# Reading a Charged Helical Face: Variants of a Minibinder Against a DUF1572 Domain-Containing Protein

The target is a DUF1572 domain-containing protein, a member of a family named for its unknown function. The site is built from helices and poses a mixed chemical problem. Basic residues (R12, K22, K23, R89, R98) sit among acidic ones (E26, D30, E90, D93, D108), so a side chain that suits one spot may be repelled a short distance away. Between the charges lie less polar or uncharged places: L19, N97, W100, T101, L104 and N105. A binder has to match the charges and also fill the gaps between them.

Everything below, structures and outcomes alike, was computed; nothing was measured at the bench.

Target sequence: MSSSQFAAEYIRVVKARFLDMKKTAERAFDQIDDEMIGWSPNEESNSIGIIVKHMSGNMVSRWTDFFHSDGEKPNRDRDDEFEGTITTREELDARWNRGWTVFLNALDGIGEDDLLRPVYIRGEAHTVMEAIERQMYHYSYHVGQIVYAAKQVQKSWTTLTIPKRKK

The binder is a minibinder of 89 residues. In the starting model, helix 4 supplied most of the contacts, helices 2 and 3 added the salt bridges K16–D30 and K44–D108, and the C-terminal loop lay near R12 and K23.

Starting design: MFTLRDLLDEMDDDEKAQFLLQNPEYLGDIDLDAEFDPNDPNFKQNVFDYLNDKAEKIGDDRKARRAAAQLISLAQDFFYEDDDFRRRQ

Backbone model:
Amino acid sequence: MSSSQFAAEYIRVVKARFLDMKKTAERAFDQIDDEMIGWSPNEESNSIGIIVKHMSGNMVSRWTDFFHSDGEKPNRDRDDEFEGTITTREELDARWNRGWTVFLNALDGIGEDDLLRPVYIRGEAHTVMEAIERQMYHYSYHVGQIVYAAKQVQKSWTTLTIPKRKK
Amino acid sequence: MFTLRDLLDEMDDDEKAQFLLQNPEYLGDIDLDAEFDPNDPNFKQNVFDYLNDKAEKIGDDRKARRAAAQLISLAQDFFYEDDDFRRRQ
């Protein structure tokens, strides 16, 4: 058993999982109207628009120049990620696609010999494998939030427009 | 040479890809027949650079912006889908 075969399988599996969650989130976007992009159930919860801004900012920060710069870029604007709102599907898609373009390009450049190489996030050393798994956890968490929020909006919308069944 | 039309043709089960093939006027200045050399070491990069440049130049046309964004997402799916898994079975 070569460690190279194991590394190749690992890389294949994580790429497949990331693409699956991308498609899952996009199907959720297709289920909401523009006016619901900014919706949240309460003050403590982020809207789908905020989550997408955060994911995109994170992707650009972590994955731009992945091997040669810190994963927390000095020009990252965290305030923008959590302030304001995205109001149209076109804005949502543009922000979403920008993050994924950067991220998928970086993943494509990670080879079998790279998994134990050091990278740094806010000055803390990670192996490439650790950096990948850090973002697997983070992005899947947010895709779960997106799907859940989209279903809440649909239920509220559907309930308001469908007559209640008589008892 | 490889074109975005080839990309969409390869995605024959994708409803969004087939919509764009049938309605290319929604893509504004994006030319589905623009040619990319698949042997260029920067092949994928050249495709995304083209798409992003064209998408940034779309003005207030919301339909064109939506269509361009869909095409970018489909290109992401196409270039990064793992076909090797299916071949190994």

## 1. Q76M

Q76 sat on helix 4, in the middle of the interface. Its side chain hydrogen-bonded to K22, T101 and the backbone of N97, and lay against K22 and L104. The mutation replaced this polar side chain with a flexible, greasy one of similar length.

Predicted affinity was about the same, so the starting design remained the current lead. M76 touched K22, N97, W100, T101 and L104. Broader nonpolar contact probably made up for the lost hydrogen bonds.

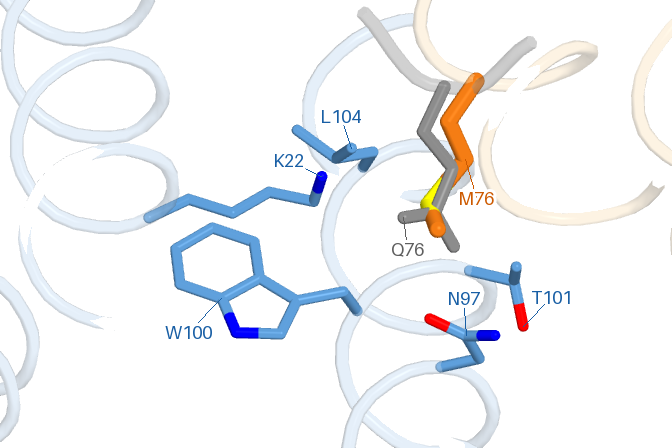
Q76M in close-up, with the old side chain in gray, the new one in orange and target residues K22, N97, W100, T101 and L104 in blue. In every panel, a dashed line is a polar contact in that particular model; some don't hold up in repeat predictions, and the text doesn't count them.

## 2. N52F

N52, on helix 3, made only marginal contact with the target's T101. The mutation exchanged a small polar amide for a large aromatic ring.

This variant was predicted to bind better than the starting design, and it became the current lead. F52 now rested against N97, R98 and T101, and the neighboring F48 also met T101. The backbone hydrogen bond from S73 to K22 disappeared from the model. The likely reason for the gain is size: the ring covered target surface that asparagine had left mostly open.

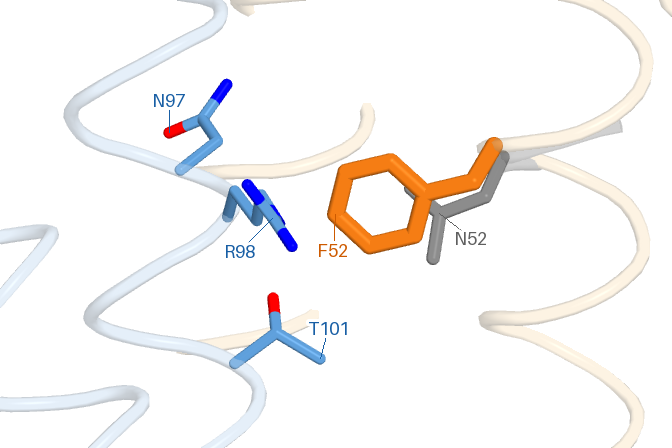
N52F in close-up, with target residues N97, R98 and T101.

## 3. R65K and E81K

Two mutations were made on the current lead. R65, on helix 4, lay along the target's E90. E81, in the C-terminal loop, touched L19 and formed a salt bridge with K23. The first mutation kept the positive charge; the second reversed a negative one.

The modelled interface improved again, and both mutations were carried forward. K65 still lay along E90, while K81 kept only a faint contact with L19 and no longer paired with K23. The S73 backbone hydrogen bond to K22 returned. The contacts do not explain the gain, since a salt bridge was lost, and the pair was not separated, so neither mutation can be credited alone.

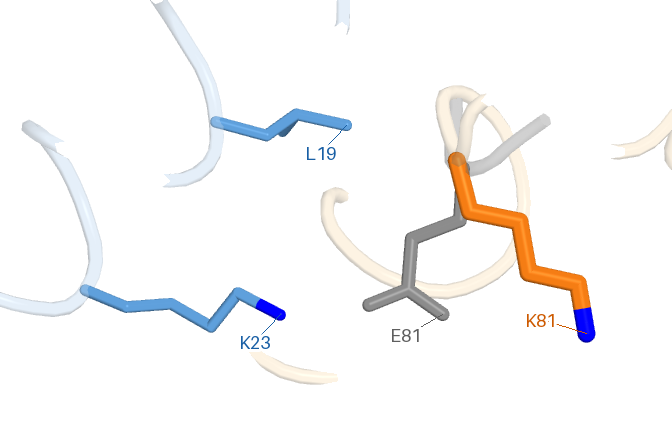
E81K in close-up, with target residues L19 and K23.

## 4. D12E, D60G and R62K

Three mutations were combined. D12 and D60 were loop residues without a lasting contact to the target. R62, on helix 4, formed salt bridges with the target's D34 and E90 and also lay against E90.

The triple variant was expected to enhance affinity over the current lead, which it replaced. E12 and G60 still made no steady contact. K62 kept its place beside E90, but its salt bridges were no longer seen. R66 lost its contact with E90, and Y80 lost its contact with L19. Fewer contacts accompanied a better prediction, so the interface does not show why, and the credit cannot be divided among the three.

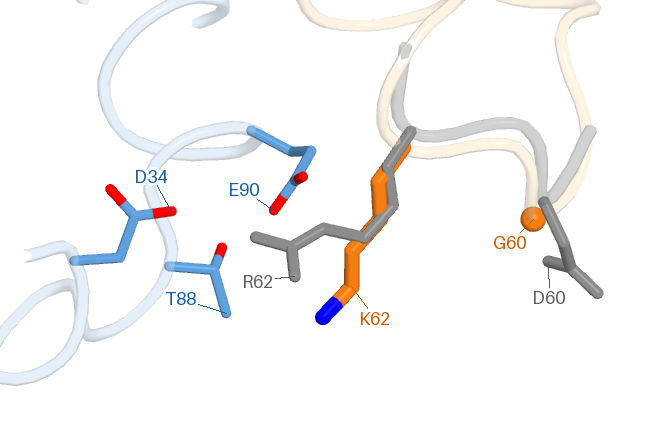
R62K and D60G in close-up, with target residues D34, T88 and E90.

## 5. D9K

D9, on helix 1, had no steady contact with the target. The mutation reversed its charge from negative to positive.

Computed binding stayed about level, and the current lead was kept. K9 made no steady contact either. A side chain away from the interface probably has little influence on it, even when its charge is reversed.

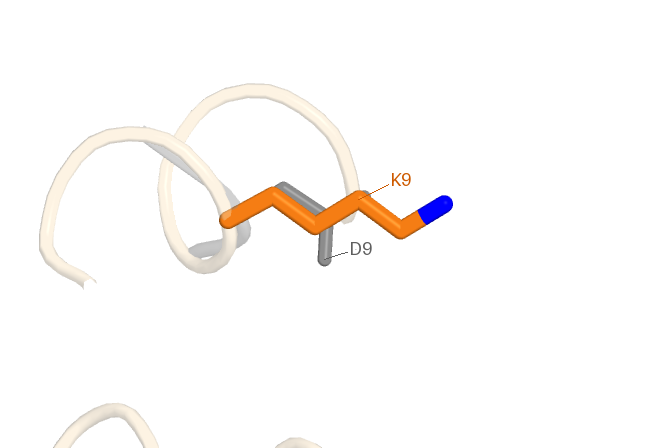
D9K in close-up, with no target residue close enough to be drawn.

## 6. F48M and A69S

F48, on helix 3, lay against the target's T101. A69, on helix 4, touched D93, and its backbone hydrogen-bonded to N97. One mutation swapped an aromatic ring for a flexible thioether; the other added a hydroxyl to a small side chain.

The modelled interface deteriorated sharply, and the current lead stood. M48 only grazed T101, and D82 lost its contact with R12. S69 kept both of alanine's contacts. Loss of the ring's bulk near T101 is a plausible contributor, but this pair alone could not show how the harm was shared.

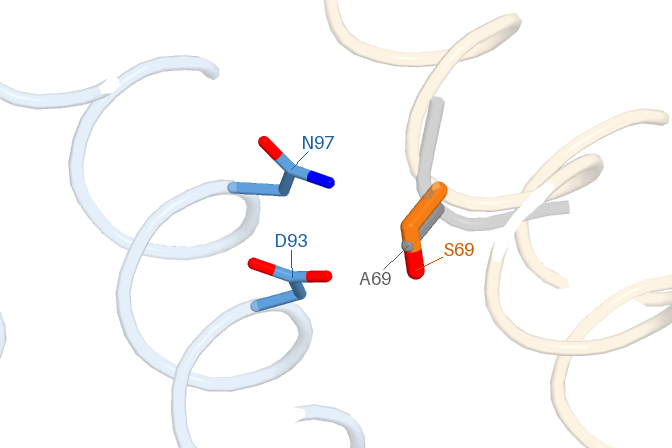
A69S in close-up, with target residues D93 and N97.

## 7. M11A, F48M and A69S

The same two mutations were now joined by M11A. M11 was a loop residue with no steady target contact, F48 lay against T101, and A69 was held near D93 and N97.

This variant was predicted to bind far worse than the current lead, which was retained. A11 made no steady contact, M48 had only a weak one with T101, and S69 again kept alanine's contacts. The result fits a cost from losing the phenylalanine, though any part played by M11A remains unresolved.

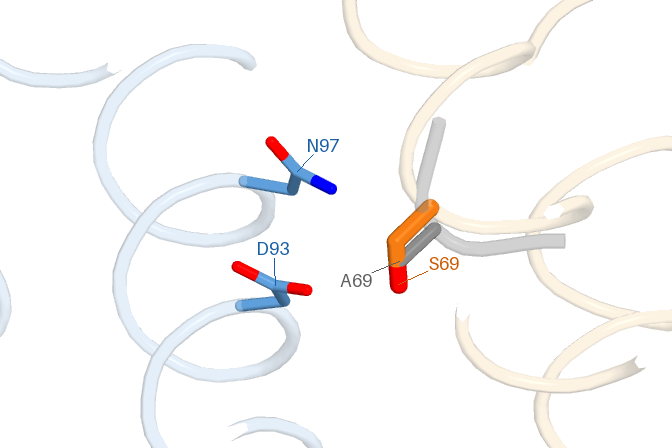
A69S in close-up, here in the variant that also carries M11A, with target residues D93 and N97.

## 8. Q76M, D77L and K81Y

Three mutations fell near the C-terminal end of the binder. Q76 still hydrogen-bonded to K22, T101 and the backbone of N97. D77, also on helix 4, formed a salt bridge with K22 and lay against K23, though it was close to the like-charged E26. K81, in the loop, made slight contact with L19.

Affinity was expected to fall heavily, so the current lead was unchanged. M76 had wide contact with K22, N97, W100, T101 and L104, and Y81 met L19 and hydrogen-bonded to D20. L77, however, touched only K23 and had no charge to pair with K22. S73's backbone bond to K22 and Y80's contact with N105 were also lost. Q76M alone had been roughly neutral in the starting design, so the loss of D77's charge is a reasonable suspect, but K81Y was not tested apart from it.

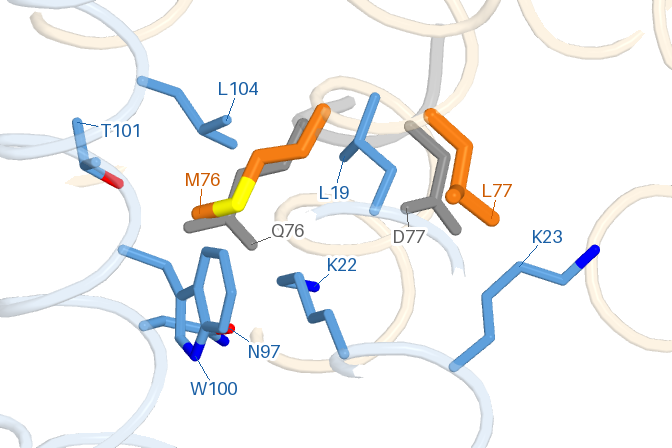
Q76M and D77L in close-up, with target residues L19, K22, K23, N97, W100, T101 and L104.

## 9. Y26E, F48Q and A69S

Y26 was a loop residue without a steady target contact. F48 lay against T101, and A69 sat beside D93 with its backbone bonded to N97. Here position 48 received a polar amide instead of a thioether.

The prediction was again far worse, and the current lead held. Q48 formed a hydrogen bond to T101, S69 kept the contacts of A69, and E26 had none. A single hydrogen bond probably did not replace the aromatic surface of F48, although the other two mutations may have contributed.

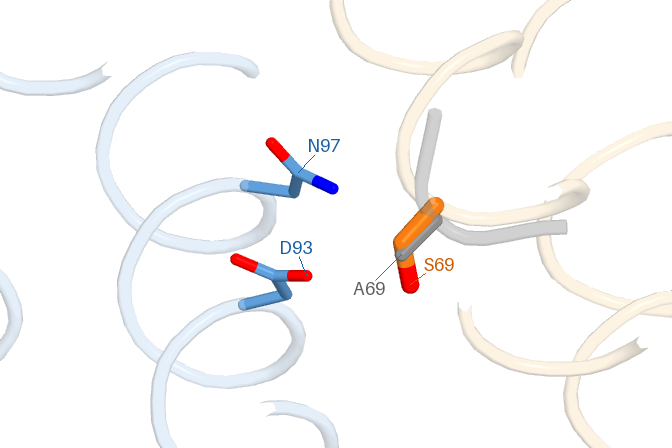
A69S in close-up, here alongside Y26E and F48Q, with target residues D93 and N97.

## 10. D9K and A64K

D9K returned, now with A64K on helix 4. Neither D9 nor A64 had a steady contact with the target.

The modelled interface was neither clearly improved nor clearly weakened, and the current lead remained. Both new lysines stayed out of steady contact. R87 now came close to the like-charged R12, with no evident overall penalty. Distance from the target probably explains the small effect.

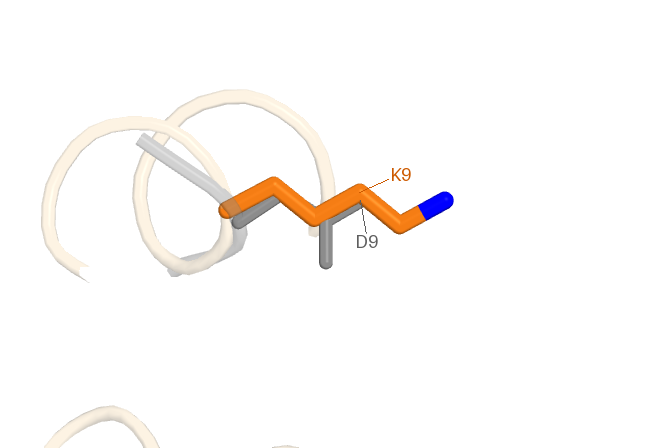
D9K in close-up, here in the variant that also carries A64K, with no target residue close enough to be drawn.

## 11. F52W, I72R and D77L

All three positions touched the target. F52 lay against N97, R98 and T101; I72, on helix 4, lay against N97; and D77 paired with K22 beside K23. The mutations brought in a larger aromatic ring, a positive charge and a nonpolar side chain.

Binding was predicted to be far worse, leaving the current lead in place. The model did not settle on a reliable placement for this variant, so no new contacts can be read from it. Losing the charge of D77 and placing arginine where isoleucine had been are both possible causes, but nothing here separates them from F52W.

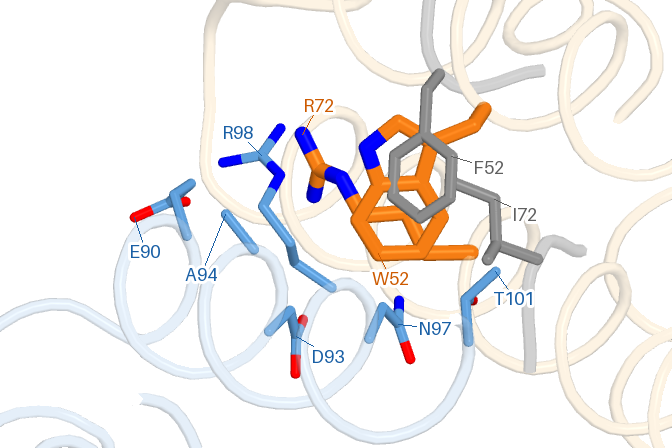
F52W and I72R in close-up, with the variant laid onto the earlier design's pose and target residues E90, D93, A94, N97, R98 and T101.

## 12. K62Y and D82Y

K62, on helix 4, lay against the target's E90. D82, in the C-terminal loop, lay against R12. Both charged side chains were replaced by tyrosine.

The modelled interface was much poorer, and the current lead was not replaced. Y62 hydrogen-bonded to D34, while Y82 had no steady contact. K65 gained a salt bridge with E90, and Y80 shifted from N105 and D108 toward K15 and L19. The likely problem is lost charge matching, positive beside E90 and negative beside R12, but the two changes were not tested separately.

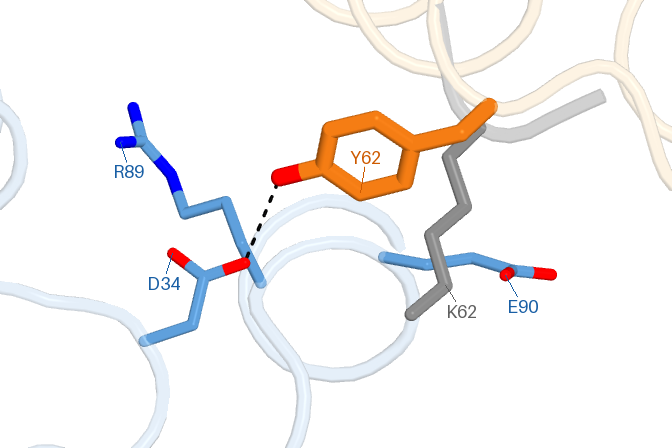
K62Y in close-up, with target residues D34, R89 and E90.

## 13. D49N

D49 was on helix 3, without a steady contact to the target. The mutation removed its negative charge and changed its size very little.

Predicted affinity was essentially unchanged, and the current lead was kept. N49 made no steady contact either, which probably accounts for the result.

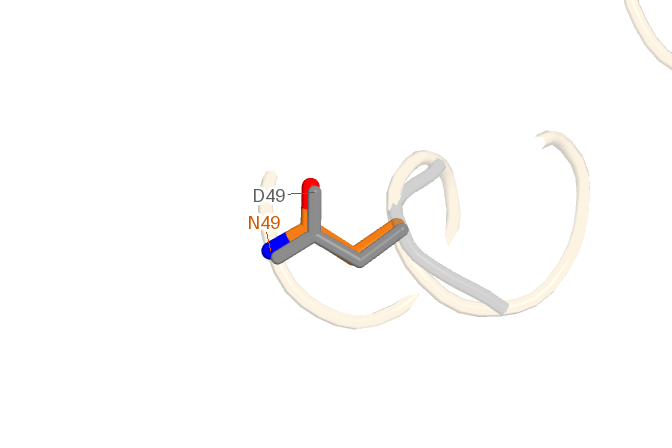
D49N in close-up, with no target residue close enough to be drawn.

## 14. F48M

This variant carried F48M by itself. F48 lay against T101 from helix 3.

It was predicted to bind worse than the current lead, which stayed. M48 had only a slight contact with T101, and D82 again lost its contact with R12. The loss of aromatic bulk is the likely cause. The drop was smaller than when A69S was also present, which suggests that the serine added a cost of its own, at least beside M48. Its unchanged contacts do not show why.

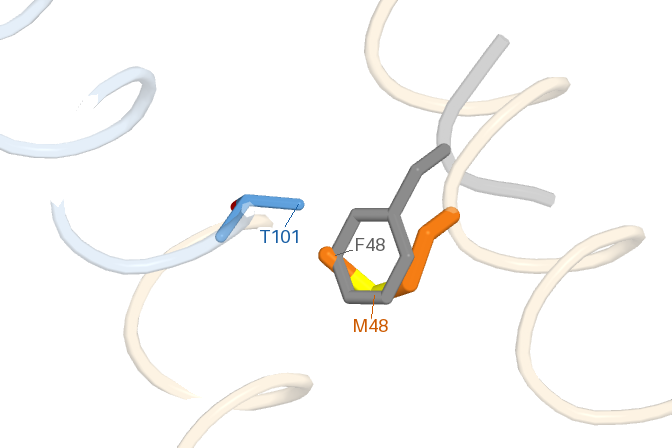
F48M in close-up, with target residue T101.

## 15. A17G and F52L

A17, on helix 2, had no steady contact with the target. F52, on helix 3, lay against N97, R98 and T101.

The pair was expected to reduce affinity, and the current lead was retained. L52 touched only T101, and Y80 lost its contact with N105. The smaller, nonaromatic side chain probably covered too little of the target, though glycine can also loosen a helix, so A17G may share the blame.

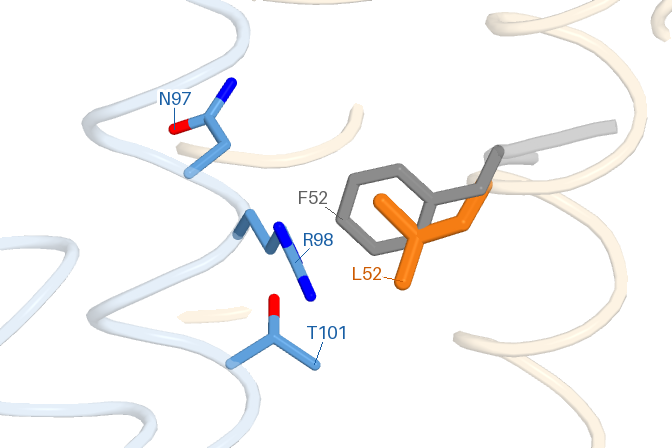
F52L in close-up, with target residues N97, R98 and T101.

## The best design

The overall best was the variant from the fourth trial, which carries N52F, R65K, E81K, D12E, D60G and R62K. It was predicted to bind far better than the starting design.

Best design: MFTLRDLLDEMEDDEKAQFLLQNPEYLGDIDLDAEFDPNDPNFKQNVFDYLFDKAEKIGGDKKAKRAAAQLISLAQDFFYKDDDFRRRQ

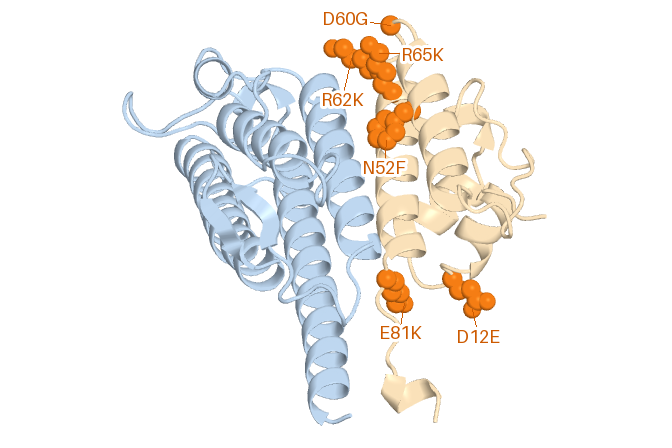
The whole final complex, with the target in pale blue, the binder in pale orange and the side chains that differ from the start as orange spheres.

## What this target wants from a binder

The predictions favor aromatic side chains on helix 3. Phenylalanine at 52 covers N97, R98 and T101, and it improved on asparagine by itself; leucine looked worse, though only alongside A17G. Phenylalanine at 48 belongs against T101: methionine alone weakened the prediction, and glutamine did no better in company.

Helix 4 carries the center of the interface. Alanine is favored at 69, since serine appeared to add harm beside M48. Position 76 tolerated glutamine or methionine in the starting design. An acid at 77 suits K22, and one at 82 suits R12; variants without them fared far worse, but always with other mutations present. Lysines at 62 and 65 suit E90, and both arrived in improved combinations. K81 did too, for reasons the contacts leave open.

K16 and K44 pair with D30 and D108 and were never varied, so their worth is only inferred. Changes at 9 and 49, away from the target, did little. The predictions advise against shrinking the aromatic residues on helix 3 and, more tentatively, against removing charges that already face an opposite charge.